The target is a Uma2 family endonuclease from Fibrella, possibly a single domain of it: METAVEQRVYTVEEYLTFEETAELRHEFVDGHLVDMAGESIVANMIALNLAVFFKATLRGQPYITLTHEVKLKVNEKRRYRYPDLMVVPATARRETHMVTEAVLVAEITSESTIETDTHSKLLEYSSLPSVQCYLIIAQTEPLVEAYIRRGDAWEYKPFRAVTDSVTIPALNLTLALTDLYEGIFQ

The starting design is a 66-residue minibinder: MEEDDDEEEAEERRKELTEELSSVLDKILHSSDSDGNSSVIITIDQEIDEDDIVIYGVSLEIVTSN

Backbone model:
Amino acid sequence: METAVEQRVYTVEEYLTFEETAELRHEFVDGHLVDMAGESIVANMIALNLAVFFKATLRGQPYITLTHEVKLKVNEKRRYRYPDLMVVPATARRETHMVTEAVLVAEITSESTIETDTHSKLLEYSSLPSVQCYLIIAQTEPLVEAYIRRGDAWEYKPFRAVTDSVTIPALNLTLALTDLYEGIFQ
Amino acid sequence: MEEDDDEEEAEERRKELTEELSSVLDKILHSSDSDGNSSVIITIDQEIDEDDIVIYGVSLEIVTSN
Repeated sequence: METAVEQRVYTVEEYLTFEETAELRHEFVDGHLVDMAGESIVANMIALNLAVFFKATLRGQPYITLTHEVKLKVNEKRRYRYPDLMVVPATARRETHMVTEAVLVAEITSESTIETDTHSKLLEYSSLPSVQCYLIIAQTEPLVEAYIRRGDAWEYKPFRAVTDSVTIPALNLTLALTDLYEGIFQ
Repeated sequence: MEEDDDEEEAEERRKELTEELSSVLDKILHSSDSDGNSSVIITIDQEIDEDDIVIYGVSLEIVTSN
């Protein structure tokens, strides 16, 4: 009997094939499958508010808004992620379950948040030239941490008041925290 | 040297940079004086190809908005 692999390492082809029939979603990180945690009701409501905002404000423009269970290819051989929400050019090449670019990526933090991992995704998304905005959205308090691409750099700014607004230059939009958190903390 | 050694070294570097980034941003989040007046400019010095991302460094500059 062969020595069993203590922690299995997958090729990209193996991962994509496995993921087609898996009951649960897995991100792909350097050959390892990463289980996706279940989504809280609050996170789901925030994602819905955000999706409604983008659908309304981008109507008739060449963008599509994607939520849950759509894969983003961050790196051909190393990184596949499932962001909570993405805004993607309508002309972007895509497969049935996957896109290879996004203008905006949003992540809604879990109740038992490991913030280091969420901020580390900035390094990953910076590798995709298409990504112009990365939002980290808290579900336990009004807090949005916005990363806006500025040429070869990123501008980071936290927004902590429900009366604050986040300007998203790449989409020519302003997201009010009151809209994002509608029905959450009232 | 072995390719495995280079990959392990790169992963440790990326983890170190992530921890440094998170530490600085955490301080910004907890500063009472940063309520909408300051931002952080982050420059990521990296090389990207379809197979890998090599991160050489991350630098941060605190900028006060007018």

The site includes a helical stretch from Glu115 to Ser127, strand residues such as Glu145, Tyr147, Trp154 and Tyr156, and a patch around Arg78. The binder lays its helix across this surface and pairs its first strand with the target's backbone. Structures and binding effects are all computed, so they may be mistaken.

Each variant is compared with the parent, the best design so far. Mutations are always in the binder, and residues numbered above 66 belong to the target.

Problem: What does Leu29Arg, in the binder's helix, do?

Solution: It is predicted to leave binding about the same, so the parent stays. Leucine rests against Leu143, Pro158 and Arg160. Arginine forms salt bridges with Glu115 and Glu145, but loses Pro158 and brings its positive charge near Arg160. These effects may cancel.

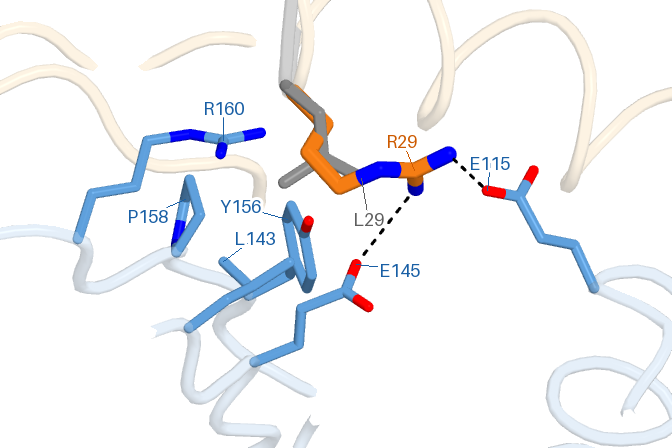
Leu29Arg near target Glu115, Glu145 and Arg160, with the old side chain gray, the new one orange and target residues blue. Dashes in these pictures mark polar contacts in a single prediction; the text counts only contacts that most of the models share.

Problem: How do Ile41Pro and Ile44Arg fare in the first strand?

Solution: The variant is far inferior by the score and is dropped. Ile41 lies against Glu155 and Ile44 against Leu122 and Leu123, but the variant cannot be placed with confidence. Proline may disrupt the strand, and arginine puts a charge against hydrophobic residues. Either could be responsible.

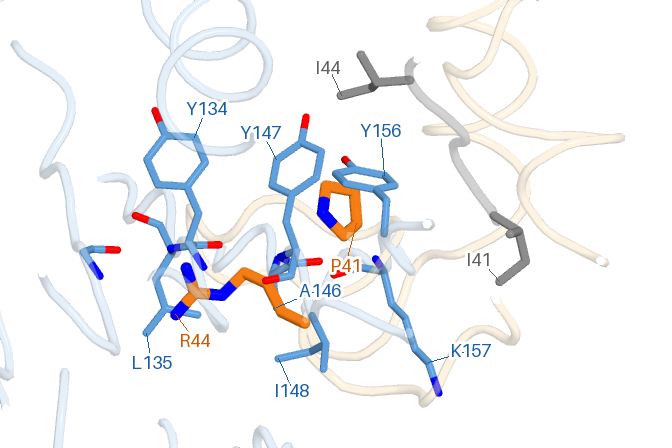
Ile41Pro and Ile44Arg laid onto the parent's pose, near target Tyr147, Tyr156 and Lys157.

Problem: What follows from Leu21Ser in the helix?

Solution: It is predicted to weaken binding and is discarded. Leu21 only grazes His119 and Leu122, yet with serine no reliable binding arrangement emerges. Its hydrophobic bulk may support the binder's own fold.

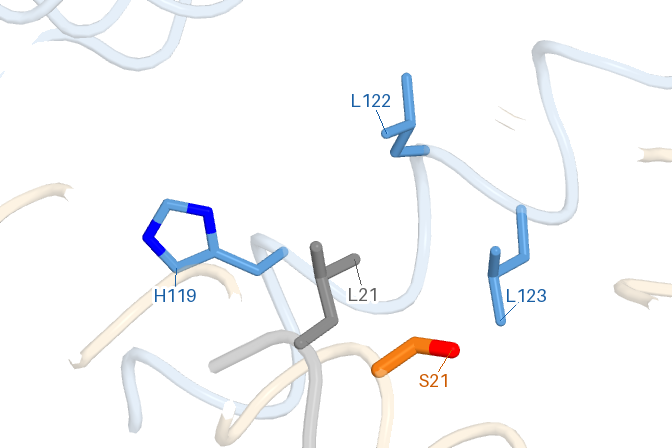
Leu21Ser laid onto the parent's pose, near target His119, Leu122 and Leu123.

Problem: What about Leu17Val, a helical turn earlier?

Solution: This mutation is predicted to strengthen binding, and the variant becomes the parent. Leucine has no consistent target contact, whereas valine settles against Leu123. The shorter, branched side chain probably fits this hydrophobic spot better.

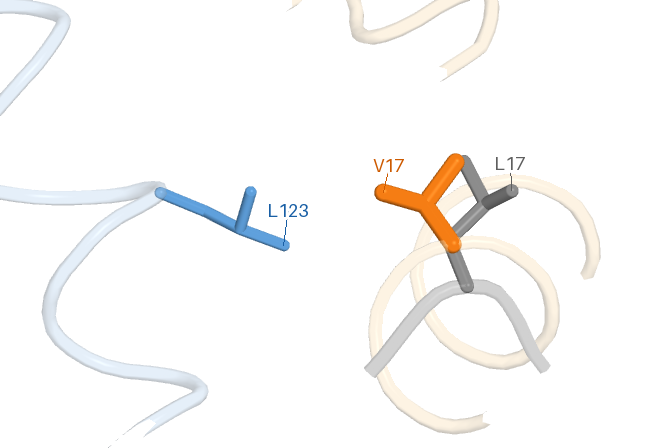
Leu17Val beside target Leu123.

Problem: How does Ser22Leu, also in the helix, compare?

Solution: It is superior by the score and is carried forward. Serine hardly reaches Thr116 and His119, while leucine presses against both and against Ile114, plausibly filling vacant space. Elsewhere, binder Ile42 gains contact with Trp154, and binder Leu25 loses Tyr147.

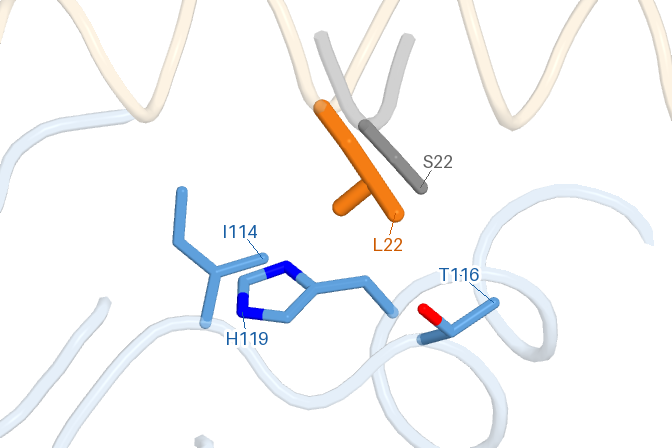
Ser22Leu with target Ile114, Thr116 and His119.

Problem: What happens with Leu25Val and Leu29Arg together in the helix?

Solution: Predicted binding strengthens, and both mutations enter the parent. Valine keeps leucine's contact with Tyr156 but gives up His119. Arginine trades packing against Ile114 and Pro158 for salt bridges with Glu115 and Glu145 and a hydrogen bond to His119.

The smaller valine may make room for arginine, which earlier gave no advantage alone. However, the parent has changed since then and Leu25Val is not tested separately, so the credit stays with the pair.

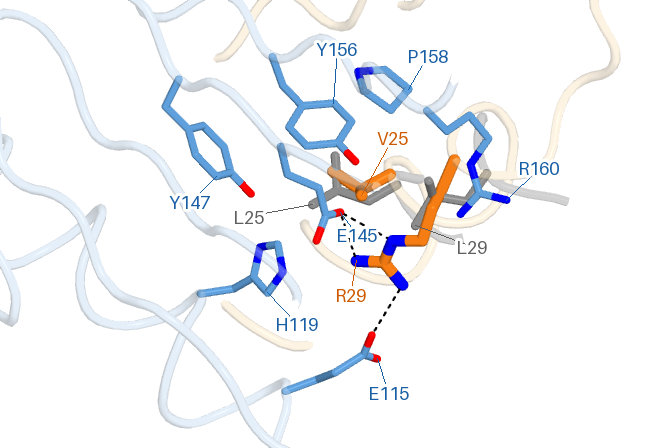
Leu25Val and Leu29Arg with target Glu115, His119, Glu145 and Tyr156.

Problem: What is the effect of Glu50Ser in a loop and Ile53Ala in the second strand?

Solution: The variant is level with the parent by the score and is not kept. Glu50 only brushes Asn75 and Glu76, and serine has no lasting contact. Alanine gives up most of isoleucine's packing against Asn75 and Ser127, suggesting that this packing contributes little.

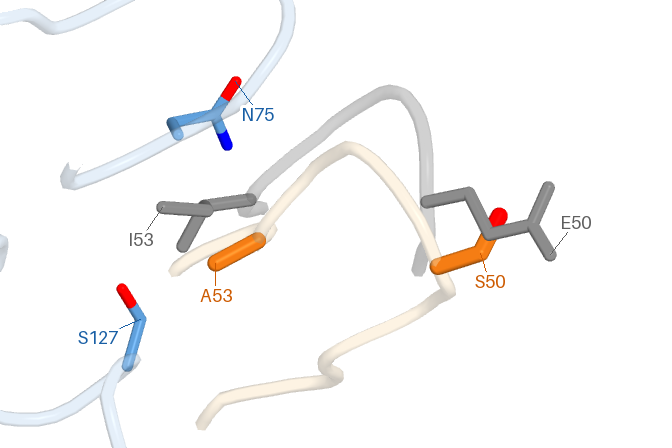
Glu50Ser and Ile53Ala with target Asn75 and Ser127.

Problem: How do Leu21Ile in the helix and Ser38Ala in the first strand fare?

Solution: Predicted binding is essentially unchanged, and the parent stands. Leu21 now lies against Tyr147, while isoleucine only skims it, Leu122 and Leu123. Unlike serine, isoleucine preserves hydrophobic bulk, which may explain the tolerance. Residue 38 stays marginal, near Lys157.

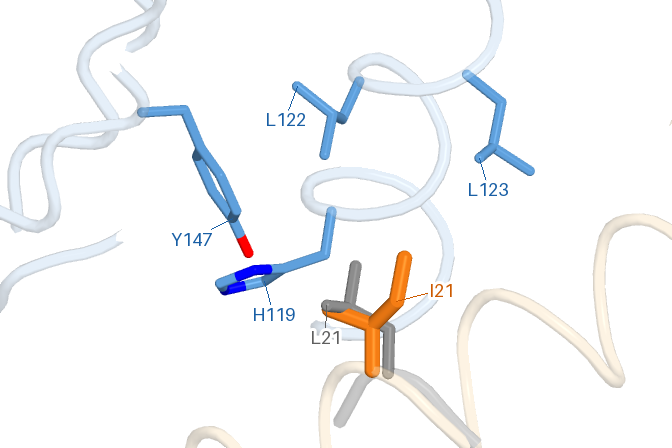
Leu21Ile with target His119, Leu122, Leu123 and Tyr147.

Problem: What comes of Asp26Arg in the helix with Asp52Gly in the second strand?

Solution: Together they are predicted to strengthen binding, and both are kept. Asp26 sits near Glu115, negative beside negative, and arginine turns that likely repulsion into a salt bridge. Position 52 loses its salt bridge with Arg78, but glycine's backbone forms a hydrogen bond with Asn75. The charge reversal is an appealing explanation, although neither mutation is isolated.

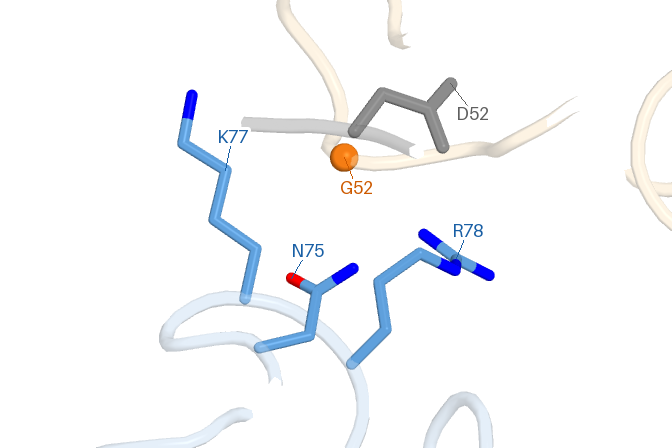
Asp52Gly with target Asn75, Lys77 and Arg78.

Problem: What does Glu7Leu do near the start of the helix?

Solution: By the score it makes no real difference, and it is set aside. Glutamate packs against Arg78 and forms a salt bridge with it, while leucine instead touches the target's Asp30. The bridge appears replaceable.

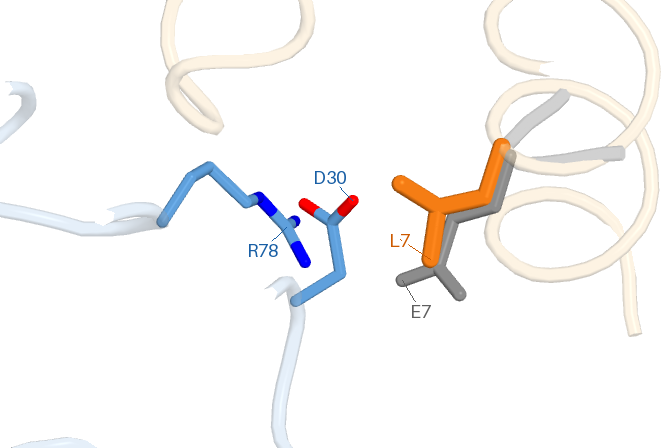
Glu7Leu with target Asp30 and Arg78.

Problem: And if Glu7Leu is combined with the loop mutation Asp51Ser?

Solution: Binding is again predicted to hold steady, so neither is adopted. Leu7 makes the same exchange of partners. Serine retains aspartate's backbone hydrogen bond to Arg78 and adds one through its side chain, with no evident benefit.

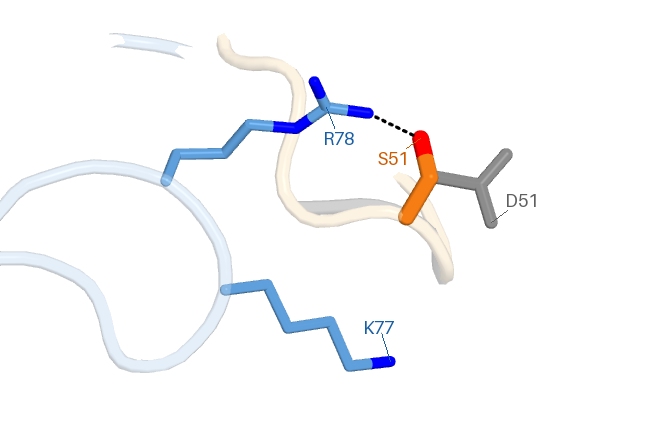
Asp51Ser with target Lys77 and Arg78.

Problem: How do Arg14Ala in the helix and Ser32Gln in a loop compare with the parent?

Solution: The variant is inferior by the score and is dropped. Arg14, although near positive Arg79 and Arg81, forms a salt bridge with Glu124 and a hydrogen bond with Ser120. Alanine loses both and merely brushes Leu123. Neither residue at 32 holds a target contact, so losing arginine is the likelier cause.

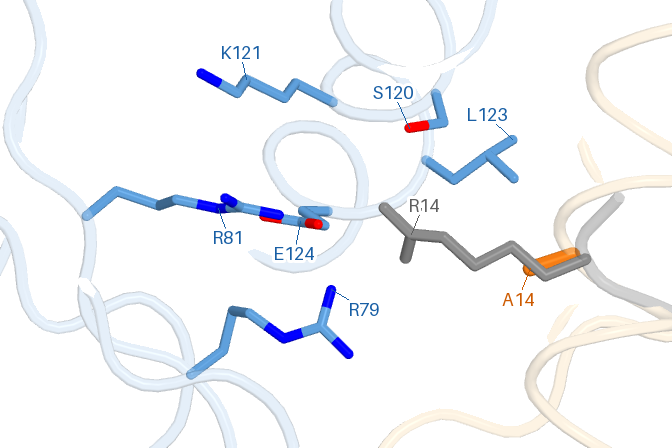
Arg14Ala with target Arg79, Arg81, Ser120 and Glu124.

Problem: What if Ser32Gln accompanies Glu7Leu?

Solution: The variant ties with the parent by the score and is not retained. Leu7 again swaps Arg78 for the target's Asp30, and Gln32 has no regular partner. Tolerance of glutamine here supports attributing the previous decline to Arg14Ala.

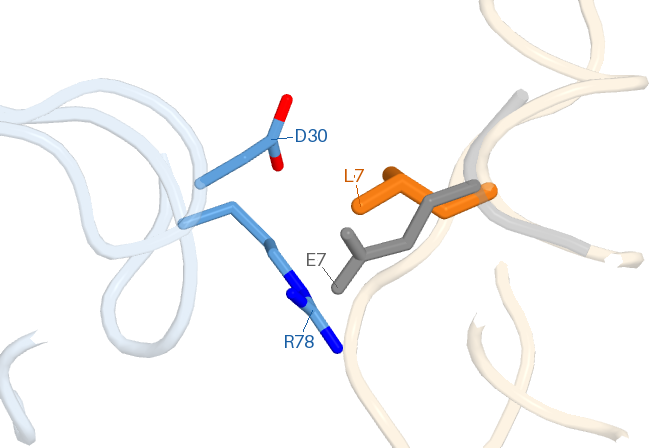
Glu7Leu beside target Asp30 and Arg78.

Problem: What does Leu21Ile do alone?

Solution: It leaves predicted binding much as it is, and leucine stays. Contact with Tyr147 loosens, and binder Ile42 loses its packing against Trp154. Hydrophobic character at 21 seems to matter more than exact shape.

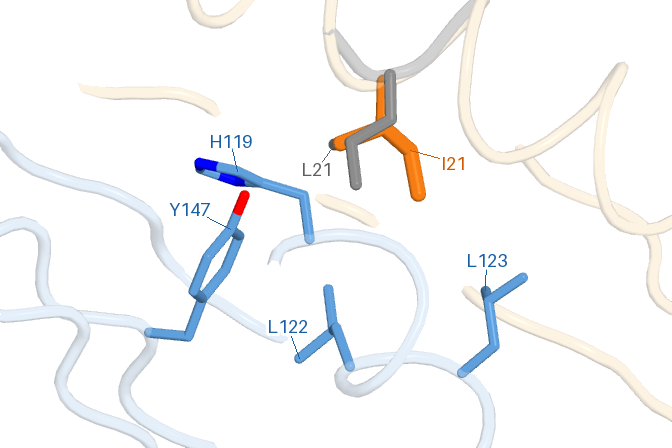
Leu21Ile near target His119, Leu122, Leu123 and Tyr147.

Problem: And Ser38Ala alone?

Solution: No appreciable change in binding is predicted, so the parent remains. Serine grazes Lys157, and alanine grazes Lys157 and Pro158. The hydroxyl group appears dispensable.

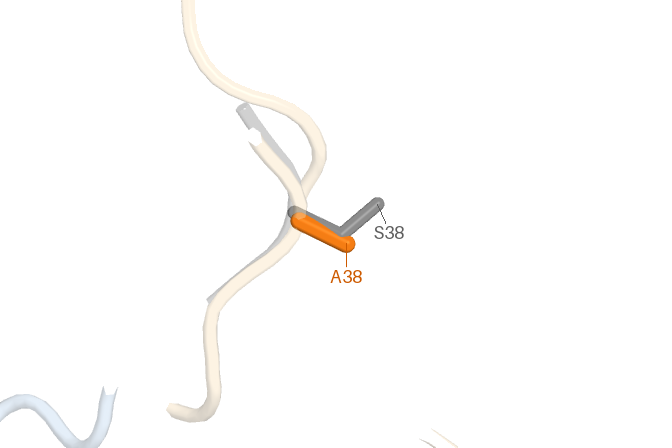
Ser38Ala, with no target residue close enough to be drawn.

The best design carries Leu17Val, Ser22Leu, Leu25Val, Asp26Arg, Leu29Arg and Asp52Gly. It is far superior to the start by the score, and its interface is modelled with confidence: MEEDDDEEEAEERRKEVTEELLSVVRKIRHSSDSDGNSSVIITIDQEIDEDGIVIYGVSLEIVTSN

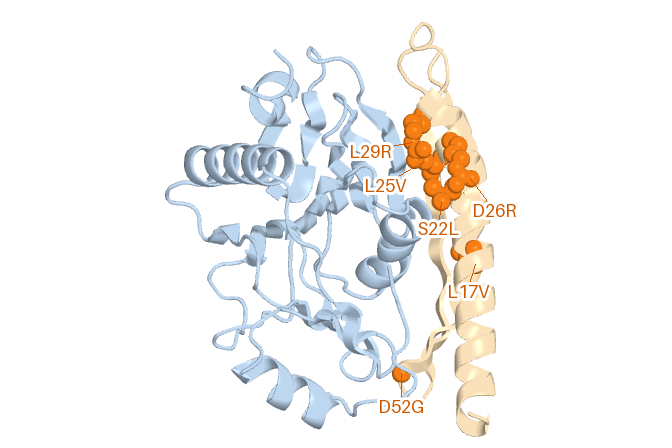
The final complex, with the target pale blue, the binder pale orange and side chains that differ from the start as orange spheres.

Against this target, the predictions favor a helix with a hydrophobic face: valine at 17 against Leu123, leucine or isoleucine at 21, and leucine at 22 against Thr116 and His119. They favor arginines at 26 and 29 facing the acidic Glu115 and Glu145 patch, gains seen only alongside Gly52 and Val25 respectively. Arg14 appears worth keeping for Glu124 and Ser120.

The favored first strand pairs binder Val40 and Ile42 with Tyr156 and Trp154, and holds Ile44 against Leu122 and Leu123. Positions 7, 32, 38, 50, 51 and 53 tolerate the substitutions tried. The predictions argue against serine at 21, proline at 41 combined with arginine at 44, and probably alanine at 14.